# Substitutions in a nanobody designed against a Halococcus metal-binding protein

Target, a Halococcus metal-binding protein (possibly a single domain): MRKDESIQVHALLRAMKQHVEIEYGIDAEAFEEYDELVVQPEHVFAKKGKHQEALMLLAEKIADALAKSGSYSSDEDKEKREPIPA

Starting nanobody: QVQLQESGGGLVQAGGSLRLSCAASGSLSSNVINGWYRQAPGKQRELVAVIFGSFAAYADSVKGRFTISRDNAKNTVYLQMDSLRPEDTAVYYCNAIDLGPPPRLYWGQGTQVTVSS

Computed backbone of the complex, before any changes:
């Protein structure tokens, strides 16, 4: 995938992260690891791989936030969502 | 209601290949993030691959060996796993984040992948 496409998808997922934060009243700590990344969508000189790493983190944190807010569609989905920390 | 069903798991020798499928039933929006996670015994679940639109990304541990893809006509997401190692042994789960509104999260029930030496 081209670098400019990776940046566009990164920007879209950050916007979706913001929608999830507002819609479900998510604590700012849920996305702290992402928010503290040096590479954000506007950093167009960063390598494509850094934008891809940020996207992996965003996808994971959006899923975690939805799990904690109870936005699952079924009880089976709830049971699979949150591993117990070791 | 959307249900996800994984298939394609099994026992394979190291160096071999498997293709996992994640078929969705029901209505998803046009904006869905699909992911493959895995959980080995005694470990935390980890995200190994994600796809959104034409974009795909991978955990470092699987880059160059795993490929995520989506067939929109079949409403199915795939994980092609090549050059498998014993360390890839885990239950593999697919998920879907339907971006909505409202955003919804769906999980499959998982499929076992066992890589023998």
């Amino acid at each position: 995938m081209r670098k400019d496409e990776s940046i566009q998808v990164h920007a879209l997922l950050r916007a979706m992260k913001q929608h999830v934060e507002i819609e479900y009243g998510i604590d700012a700590e849920a996305f702290e690891e992402y928010d503290e990344l040096v590479v954000q969508p506007e950093h167009v000189f960063a390598k494509k791989g850094k934008h891809q790493e940020a996207l992996m983190l965003l996808a994971e944190k959006i899923a975690d936030a939805l799990a904690k807010s109870g936005s699952y569609s079924s009880d089976e989905d709830k049971e699979k969502r949150e591993p117990i920390p070791a | 209601q959307v249900q996800l069903q994984e298939s394609g798991g099994g026992l394979v020798q190291a160096g071999g290949s498997l293709r996992l499928s994640c078929a969705a039933s029901g209505s998803l929006s046009s904006n869905v993030i699909n992911g493959w996670y895995r959980q080995a015994p005694g470990k935390q679940r980890e995200l190994v691959a994600v796809i959104f639109g034409s974009f795909a990304a991978y955990a470092d541990s699987v880059k160059g060996r795993f490929t995520i893809s989506r067939d929109n006509a079949k409403n199915t997401v795939y994980l092609q796993m090549d050059s498998l190692r014993p360390e890839d042994t885990a239950v593999y789960y697919c998920n879907a984040i339907d971006l909505g509104p409202p955003p919804r999260l769906y999980w499959g029930q998982g499929t076992q992948v066992t890589v023998s030496s």

The site was a largely hydrophobic helical surface, running from the target's Met1 to Tyr24 and from Gln52 to Ala67. The nanobody met it with all three CDR loops and framework residue Leu47. Numbering is sequential along each chain and follows no antibody scheme.

All structures and all gains or losses described here were computed, not measured. Each variant was made from the running best, initially the starting nanobody, and compared with it.

## 1. N95I/I97N

In CDR3, Asn95 grazed the target's Ala63, while Ile97 packed against Ile62 and Ala63. Exchanging their side chains was expected to hurt badly, and no reliable pose emerged. An amide at position 97 may have suited this nonpolar patch poorly, although Ile95 could also have contributed.

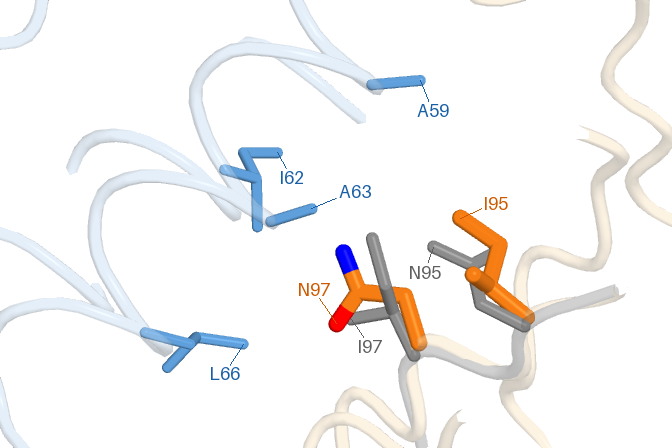
N95I/I97N, overlaid on the earlier pose near Ala59, Ile62, Ala63 and Leu66, with old side chains gray, new ones orange and target residues blue. The close-ups each come from a single predicted structure, whose polar contacts are dashed; the text goes by what most predictions agree on, which may be fewer bonds.

## 2. F55W/N95Y/P103N

Phe55 of CDR2 lay against the target's Met1, Ser6, Val9, Gln52 and Leu55. Asn95 brushed Ala63, and Pro103 of CDR3 packed on Val20, Tyr24 and Leu66, with a backbone hydrogen bond to Tyr24. The variant was expected to hurt greatly. It could not be placed with confidence, perhaps because larger rings crowded the interface or asparagine replaced proline's nonpolar surface poorly.

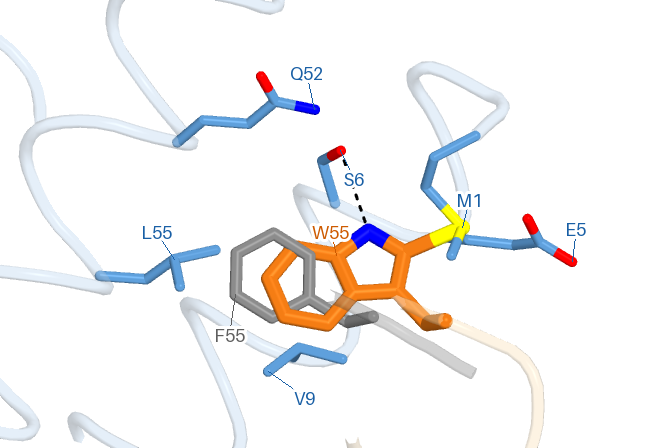
F55W beside the target's Met1, Ser6, Val9, Gln52 and Leu55.

## 3. F55I/I97L/R104E

Phe55 filled the patch around the target's Val9 and Leu55, Ile97 rested on Ile62 and Ala63, and Arg104 skimmed Leu66. Together the substitutions were expected to hurt severely, leaving no dependable pose. Both packing positions stayed hydrophobic, so shape may have mattered, but the charge reversal at 104 was another possible cause.

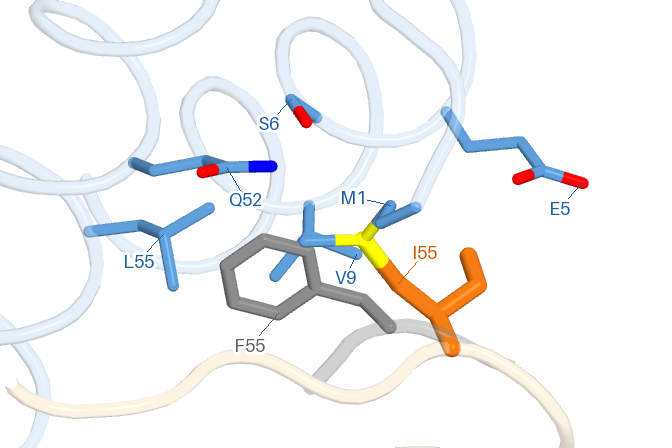
F55I among the target's Met1, Ser6, Val9, Gln52 and Leu55.

## 4. S54E/A56T/A57G

In CDR2, Ser54 lightly touched the target's Met1, Ala56 grazed Met1 and Gln52, and Ala57 packed on Met56. This variant was expected to help greatly and became the running best, with all three substitutions carried forward.

The contacts did not readily explain the gain. Glu54 sat near the target's like-charged Glu5, Thr56 had no steady partner, Gly57 only brushed Met56, and Phe55 lost its packing on Val9. A potentially repulsive approach between the binder's Asp60 and the target's Glu53 disappeared, and glycine may have let the loop settle differently, but no substitution could be credited individually.

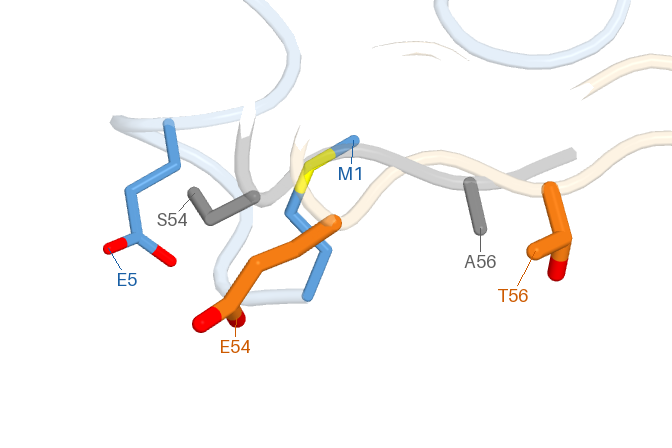
S54E and A56T near the target's Met1 and Glu5.

## 5. F55I/L105N

Phe55 now packed on the target's Met1, Gln52 and Leu55, and Leu105 of CDR3 on Leu66 and Ala67. Replacing both was expected to hurt substantially. No trustworthy pose was found, plausibly because nonpolar packing was reduced at both ends of the interface.

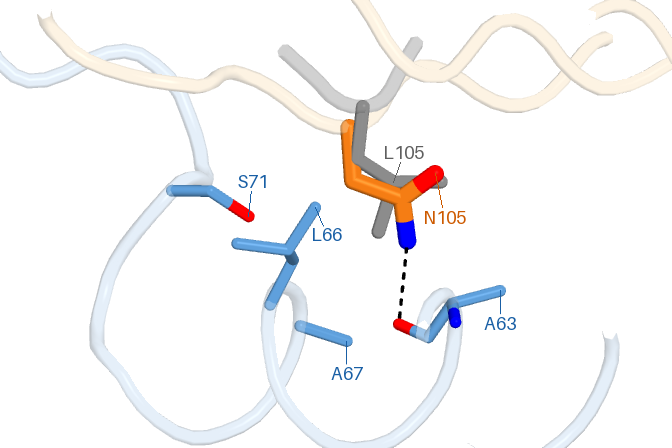
L105N beside the target's Ala63, Leu66, Ala67 and Ser71.

## 6. F55Y/P103M

Phe55 contacted the target's Met1, Gln52 and Leu55; Pro103 nestled against His19, Val20 and Leu66 and hydrogen-bonded to Tyr24 through its backbone. The pair was expected to hurt badly, and placement was uncertain. Tyrosine's hydroxyl may have been hard to accommodate, or methionine may have lacked the backbone restraint that proline supplied.

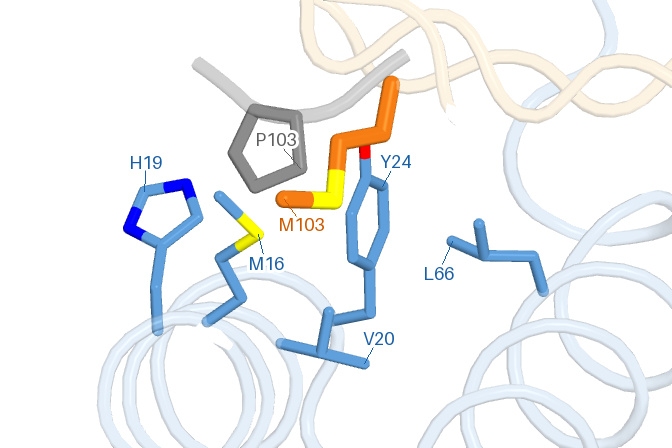
P103M with the target's Met16, His19, Val20, Tyr24 and Leu66.

## 7. E54S/L105N

Glu54 lay close to the target's Glu5, and Leu105 packed on Leu66 and Ala67. The variant was expected to hurt by a wide margin. The restored Ser54 grazed Met1, while Asn105 kept Leu66, lost Ala67 and hydrogen-bonded to the backbone of Ala63. Removing a like-charge pair and adding a hydrogen bond were thus insufficient. Leucine's hydrophobic bulk may have been worth more, though the reversion could also have undone part of the earlier gain.

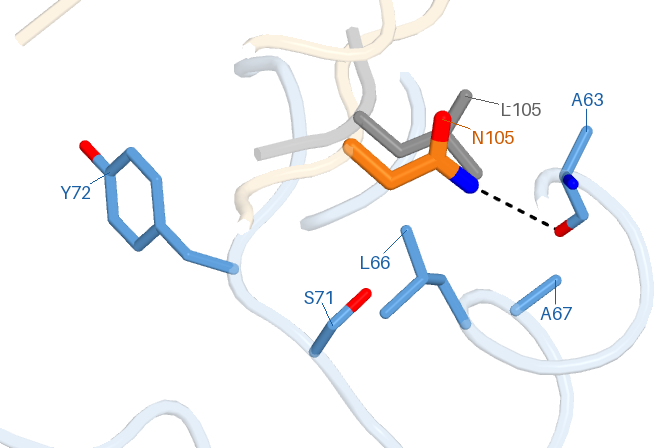
L105N near the target's Ala63, Leu66, Ala67 and Tyr72.

## 8. I97Y/P103G/R104Y

Ile97 sat on the target's Ile62 and Ala63, Pro103 on His19, Val20 and Leu66, and Arg104 only skimmed Leu66 and Tyr72. Changing all three was expected to hurt heavily and gave no credible pose. Glycine probably loosened CDR3 while removing a packing surface, and tyrosine may have been too large for position 97.

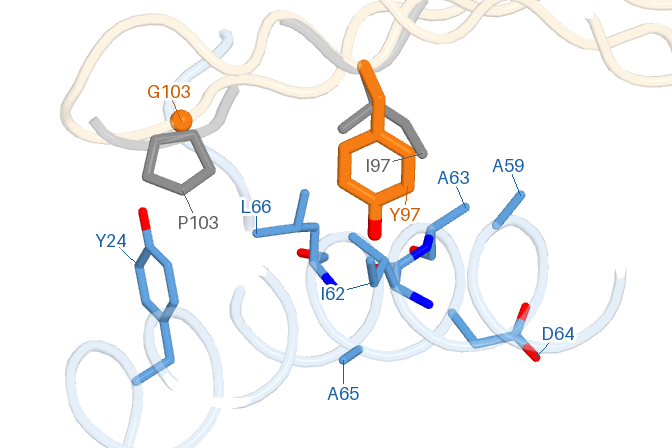
I97Y and P103G, overlaid on the earlier pose near the target's Tyr24, Ile62, Ala63 and Leu66.

## 9. F55Y/R104L/L105F

Phe55 rested on the target's Met1, Gln52 and Leu55, Arg104 brushed Leu66 and Tyr72, and Leu105 covered Leu66 and Ala67. These substitutions were expected to hurt markedly, and the binder's position was unresolved. A more hydrophobic CDR3 was evidently not enough; a rigid ring at 105 or the hydroxyl at 55 may have fitted poorly.

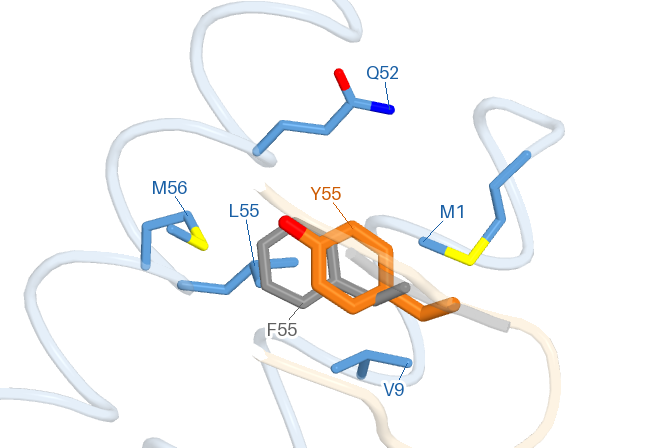
F55Y among the target's Met1, Val9, Gln52, Leu55 and Met56.

## 10. P102E/P103L/L105F

Pro102 had no steady partner, whereas Pro103 packed on the target's His19, Val20 and Leu66, and Leu105 on Leu66 and Ala67. The combination was expected to hurt severely, with no reliable pose. Losing consecutive prolines may have altered the loop's shape, and enlarging both residues that flanked the target's Leu66 may have crowded it.

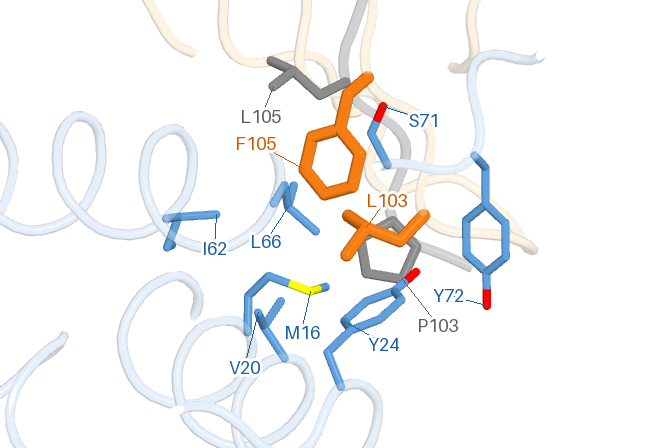
P103L and L105F, overlaid on the earlier pose near the target's Val20, Tyr24, Ile62 and Leu66.

## 11. F55L/L99W/Y106T

Phe55 met the target's Met1, Gln52 and Leu55, while in CDR3 Leu99 packed on Met16 and Tyr106 on Ser73. This set was expected to hurt greatly and could not be positioned confidently. It removed two aromatic contacts and introduced a bulky indole opposite Met16, any of which might have been responsible.

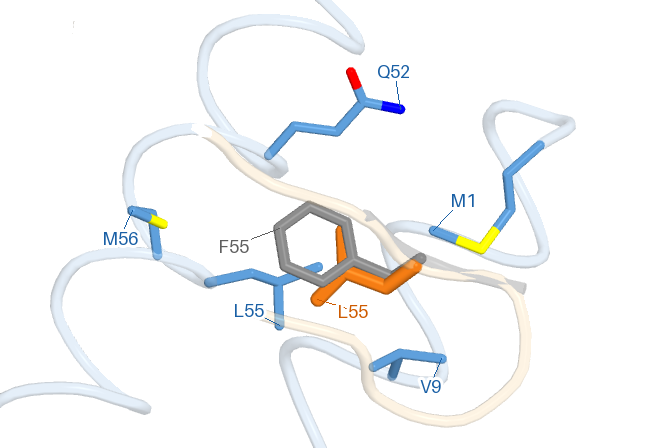
F55L, overlaid on the earlier pose near the target's Met1, Val9, Gln52 and Leu55.

## 12. F52L/F55M/P103G

The binder's Phe52 spanned the target's Val9, Leu12 and Leu13. Phe55 lay on Met1, Gln52 and Leu55, and Pro103 on His19, Val20 and Leu66. The variant was expected to hurt badly, and no convincing pose remained. Three rings gave way to more flexible residues, which probably defined the binding surface less well.

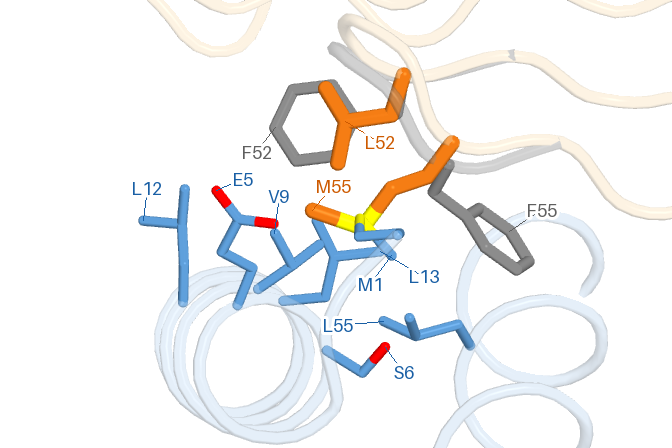
F52L and F55M, overlaid on the earlier pose near the target's Met1, Val9, Leu12, Leu13 and Leu55.

## 13. I33V/L105T

Ile33 of CDR1 packed on the target's Leu13, and Leu105 on Leu66 and Ala67. Shortening both was expected to hurt substantially and left the pose in doubt. Valine and threonine may not have reached far enough to preserve those nonpolar contacts.

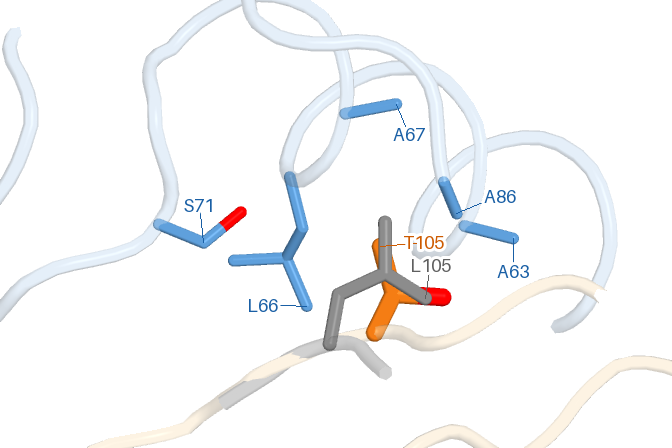
L105T beside the target's Ala63, Leu66, Ala67 and Ser71.

## 14. F52V/N95H/P103A

Phe52 covered the target's Val9, Leu12 and Leu13, and Asn95 grazed Ala63. Pro103 packed on His19, Val20 and Leu66 and hydrogen-bonded to Tyr24. The substitutions were expected to hurt by a large margin.

Val52 reached only Val9, and His95 still just brushed Ala63. Ala103 retained Leu66 and the backbone bond to Tyr24 but lost His19 and Val20. That bond therefore did not require proline, and reduced packing at 52 and 103 was the likelier cause.

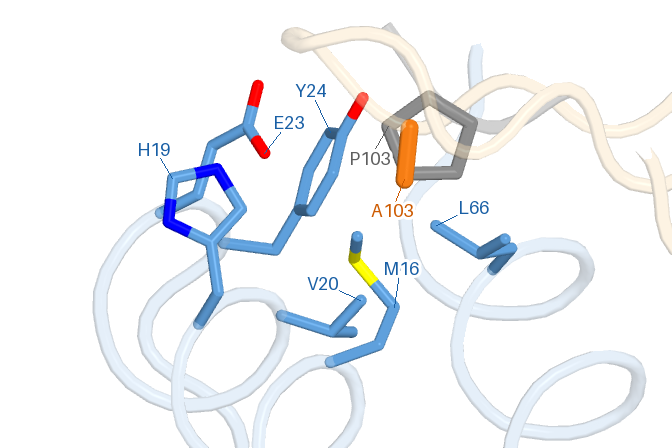
P103A with the target's His19, Val20, Tyr24 and Leu66.

## 15. N31I/P102H

Neither Asn31 in CDR1 nor Pro102 in CDR3 made a steady contact with the target. Replacing them was expected to help, and both substitutions were carried forward in the new running best.

Ile31 still had no steady partner, but His102 hydrogen-bonded to the target's Glu23. The binder's Pro101 gained a backbone hydrogen bond to His19 and Ile33 gained packing on Ala59, while Tyr106 lost its packing on Ser73. An imidazole can donate a hydrogen bond to a carboxylate, making His102 a plausible contributor, although it was not tested apart from Ile31.

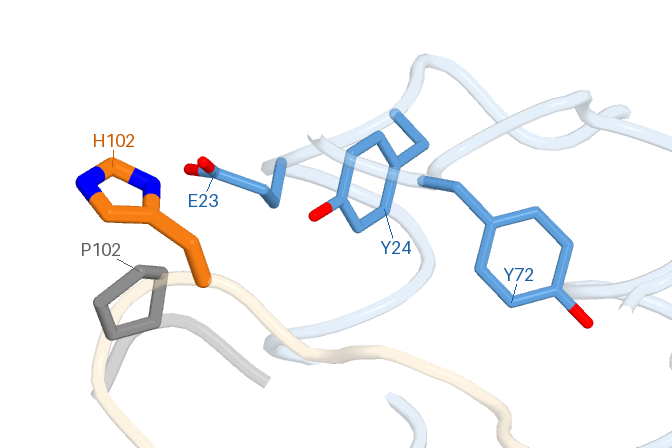
P102H near the target's Glu23, Tyr24 and Tyr72.

## 16. I97W/L105A

Ile97 packed on the target's Ile62 and Ala63, and Leu105 on Ala63, Leu66 and Ala67. Enlarging one and truncating the other was expected to hurt severely. The binder adopted a different pose, with Trp97 against Met1, Glu5, Gln8 and Val9, and Ala105 grazing Met1 and Glu5. CDR3 had presumably lost its fit to the helix bearing Ala63.

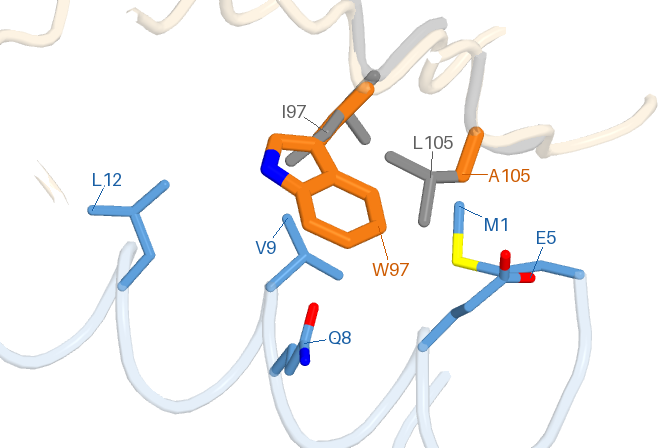
I97W and L105A near the target's Met1, Glu5, Gln8 and Val9, with the old binder overlaid on the new pose.

## 17. G57L/R104H

Gly57 and Arg104 made only glancing contacts, with the target's Met56 and Leu66 respectively. The variant was expected to hurt heavily. The binder moved to another pose, in which Leu57 packed on His19 and His104 brushed Met1. Position 57 may have lacked room for anything much larger than alanine, though an effect of His104 could not be excluded.

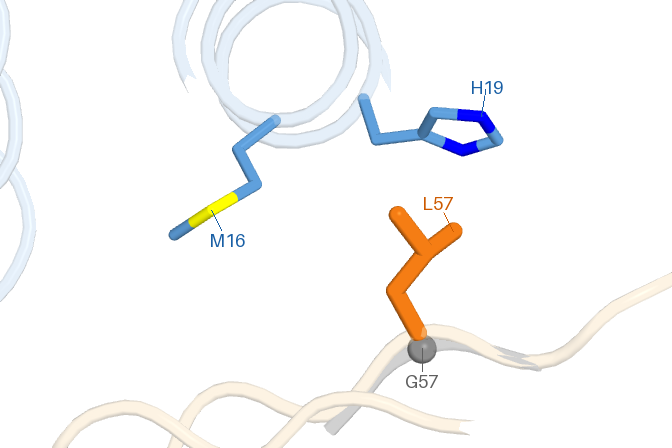
G57L near the target's Met16 and His19, with the old binder overlaid on the new pose.

## 18. F52L/I97V/G100S

Phe52 lay across the target's Val9, Leu12 and Leu13, Ile97 sat on Ile62 and Ala63, and Gly100 grazed His19. The substitutions were expected to hurt greatly.

The pose shifted: Leu52 lost Leu12, Val97 exchanged Ile62 for Leu66, and Ser100 had no steady partner. The Ile33 contact with Ala59 and the hydrogen bonds from Pro101 and His102 also disappeared. Smaller hydrophobic residues may have reseated the binder, or serine may have disturbed the turn at the loop tip.

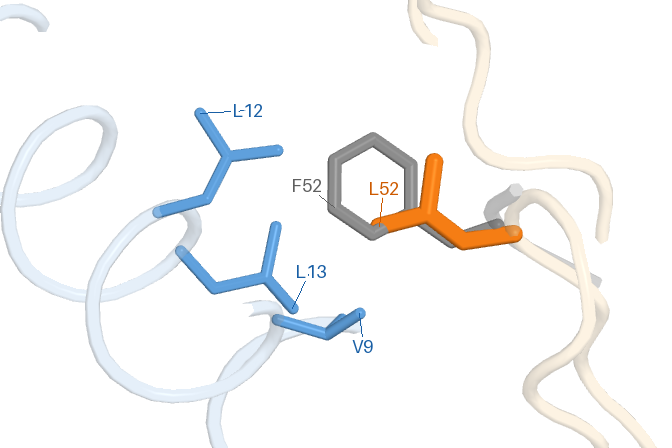
F52L beside the target's Val9, Leu12 and Leu13.

## Final design and what the predictions favor

The best design overall was variant 15, carrying N31I/S54E/A56T/A57G/P102H. Its predicted interface was confident, and its substitutions were expected to help greatly relative to the start.

Final nanobody: QVQLQESGGGLVQAGGSLRLSCAASGSLSSIVINGWYRQAPGKQRELVAVIFGEFTGYADSVKGRFTISRDNAKNTVYLQMDSLRPEDTAVYYCNAIDLGPHPRLYWGQGTQVTVSS

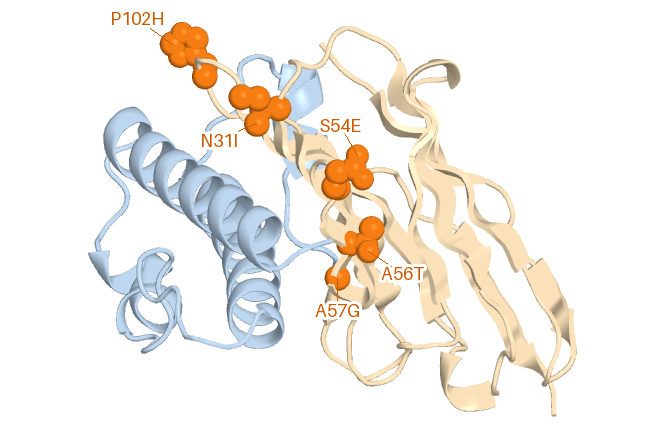
The final complex, with the target pale blue, the binder pale orange and side chains that differ from the start as orange spheres.

The predictions favored a closely fitted hydrophobic core. In CDR2, phenylalanine at 52 covered the target's Val9, Leu12 and Leu13, and phenylalanine at 55 met Met1, Gln52 and Leu55. Medium aliphatic side chains supplied most of the rest: the binder's Ile33 on Leu13 and Ala59, Leu47 and Val50 on Met56, Ile97 on Ile62 and Ala63, Leu99 on Met16, and Leu105 on Ala63, Leu66 and Ala67. Proline at 103 fitted among the target's His19, Val20, Tyr24 and Leu66.

Both predicted gains came from changes around this core. The favored design had a small residue at 57, a hydrogen-bonding histidine at 102 facing the target's Glu23, and backbone hydrogen bonds from 101 and 103 to His19 and Tyr24.

Every variant that altered binder position 52, 55, 97, 103 or 105 was expected to hurt greatly, although none changed one of them alone. The predictions therefore argued against shrinking, enlarging or adding polarity to these side chains, and against assuming that one hydrophobic residue could stand in for another.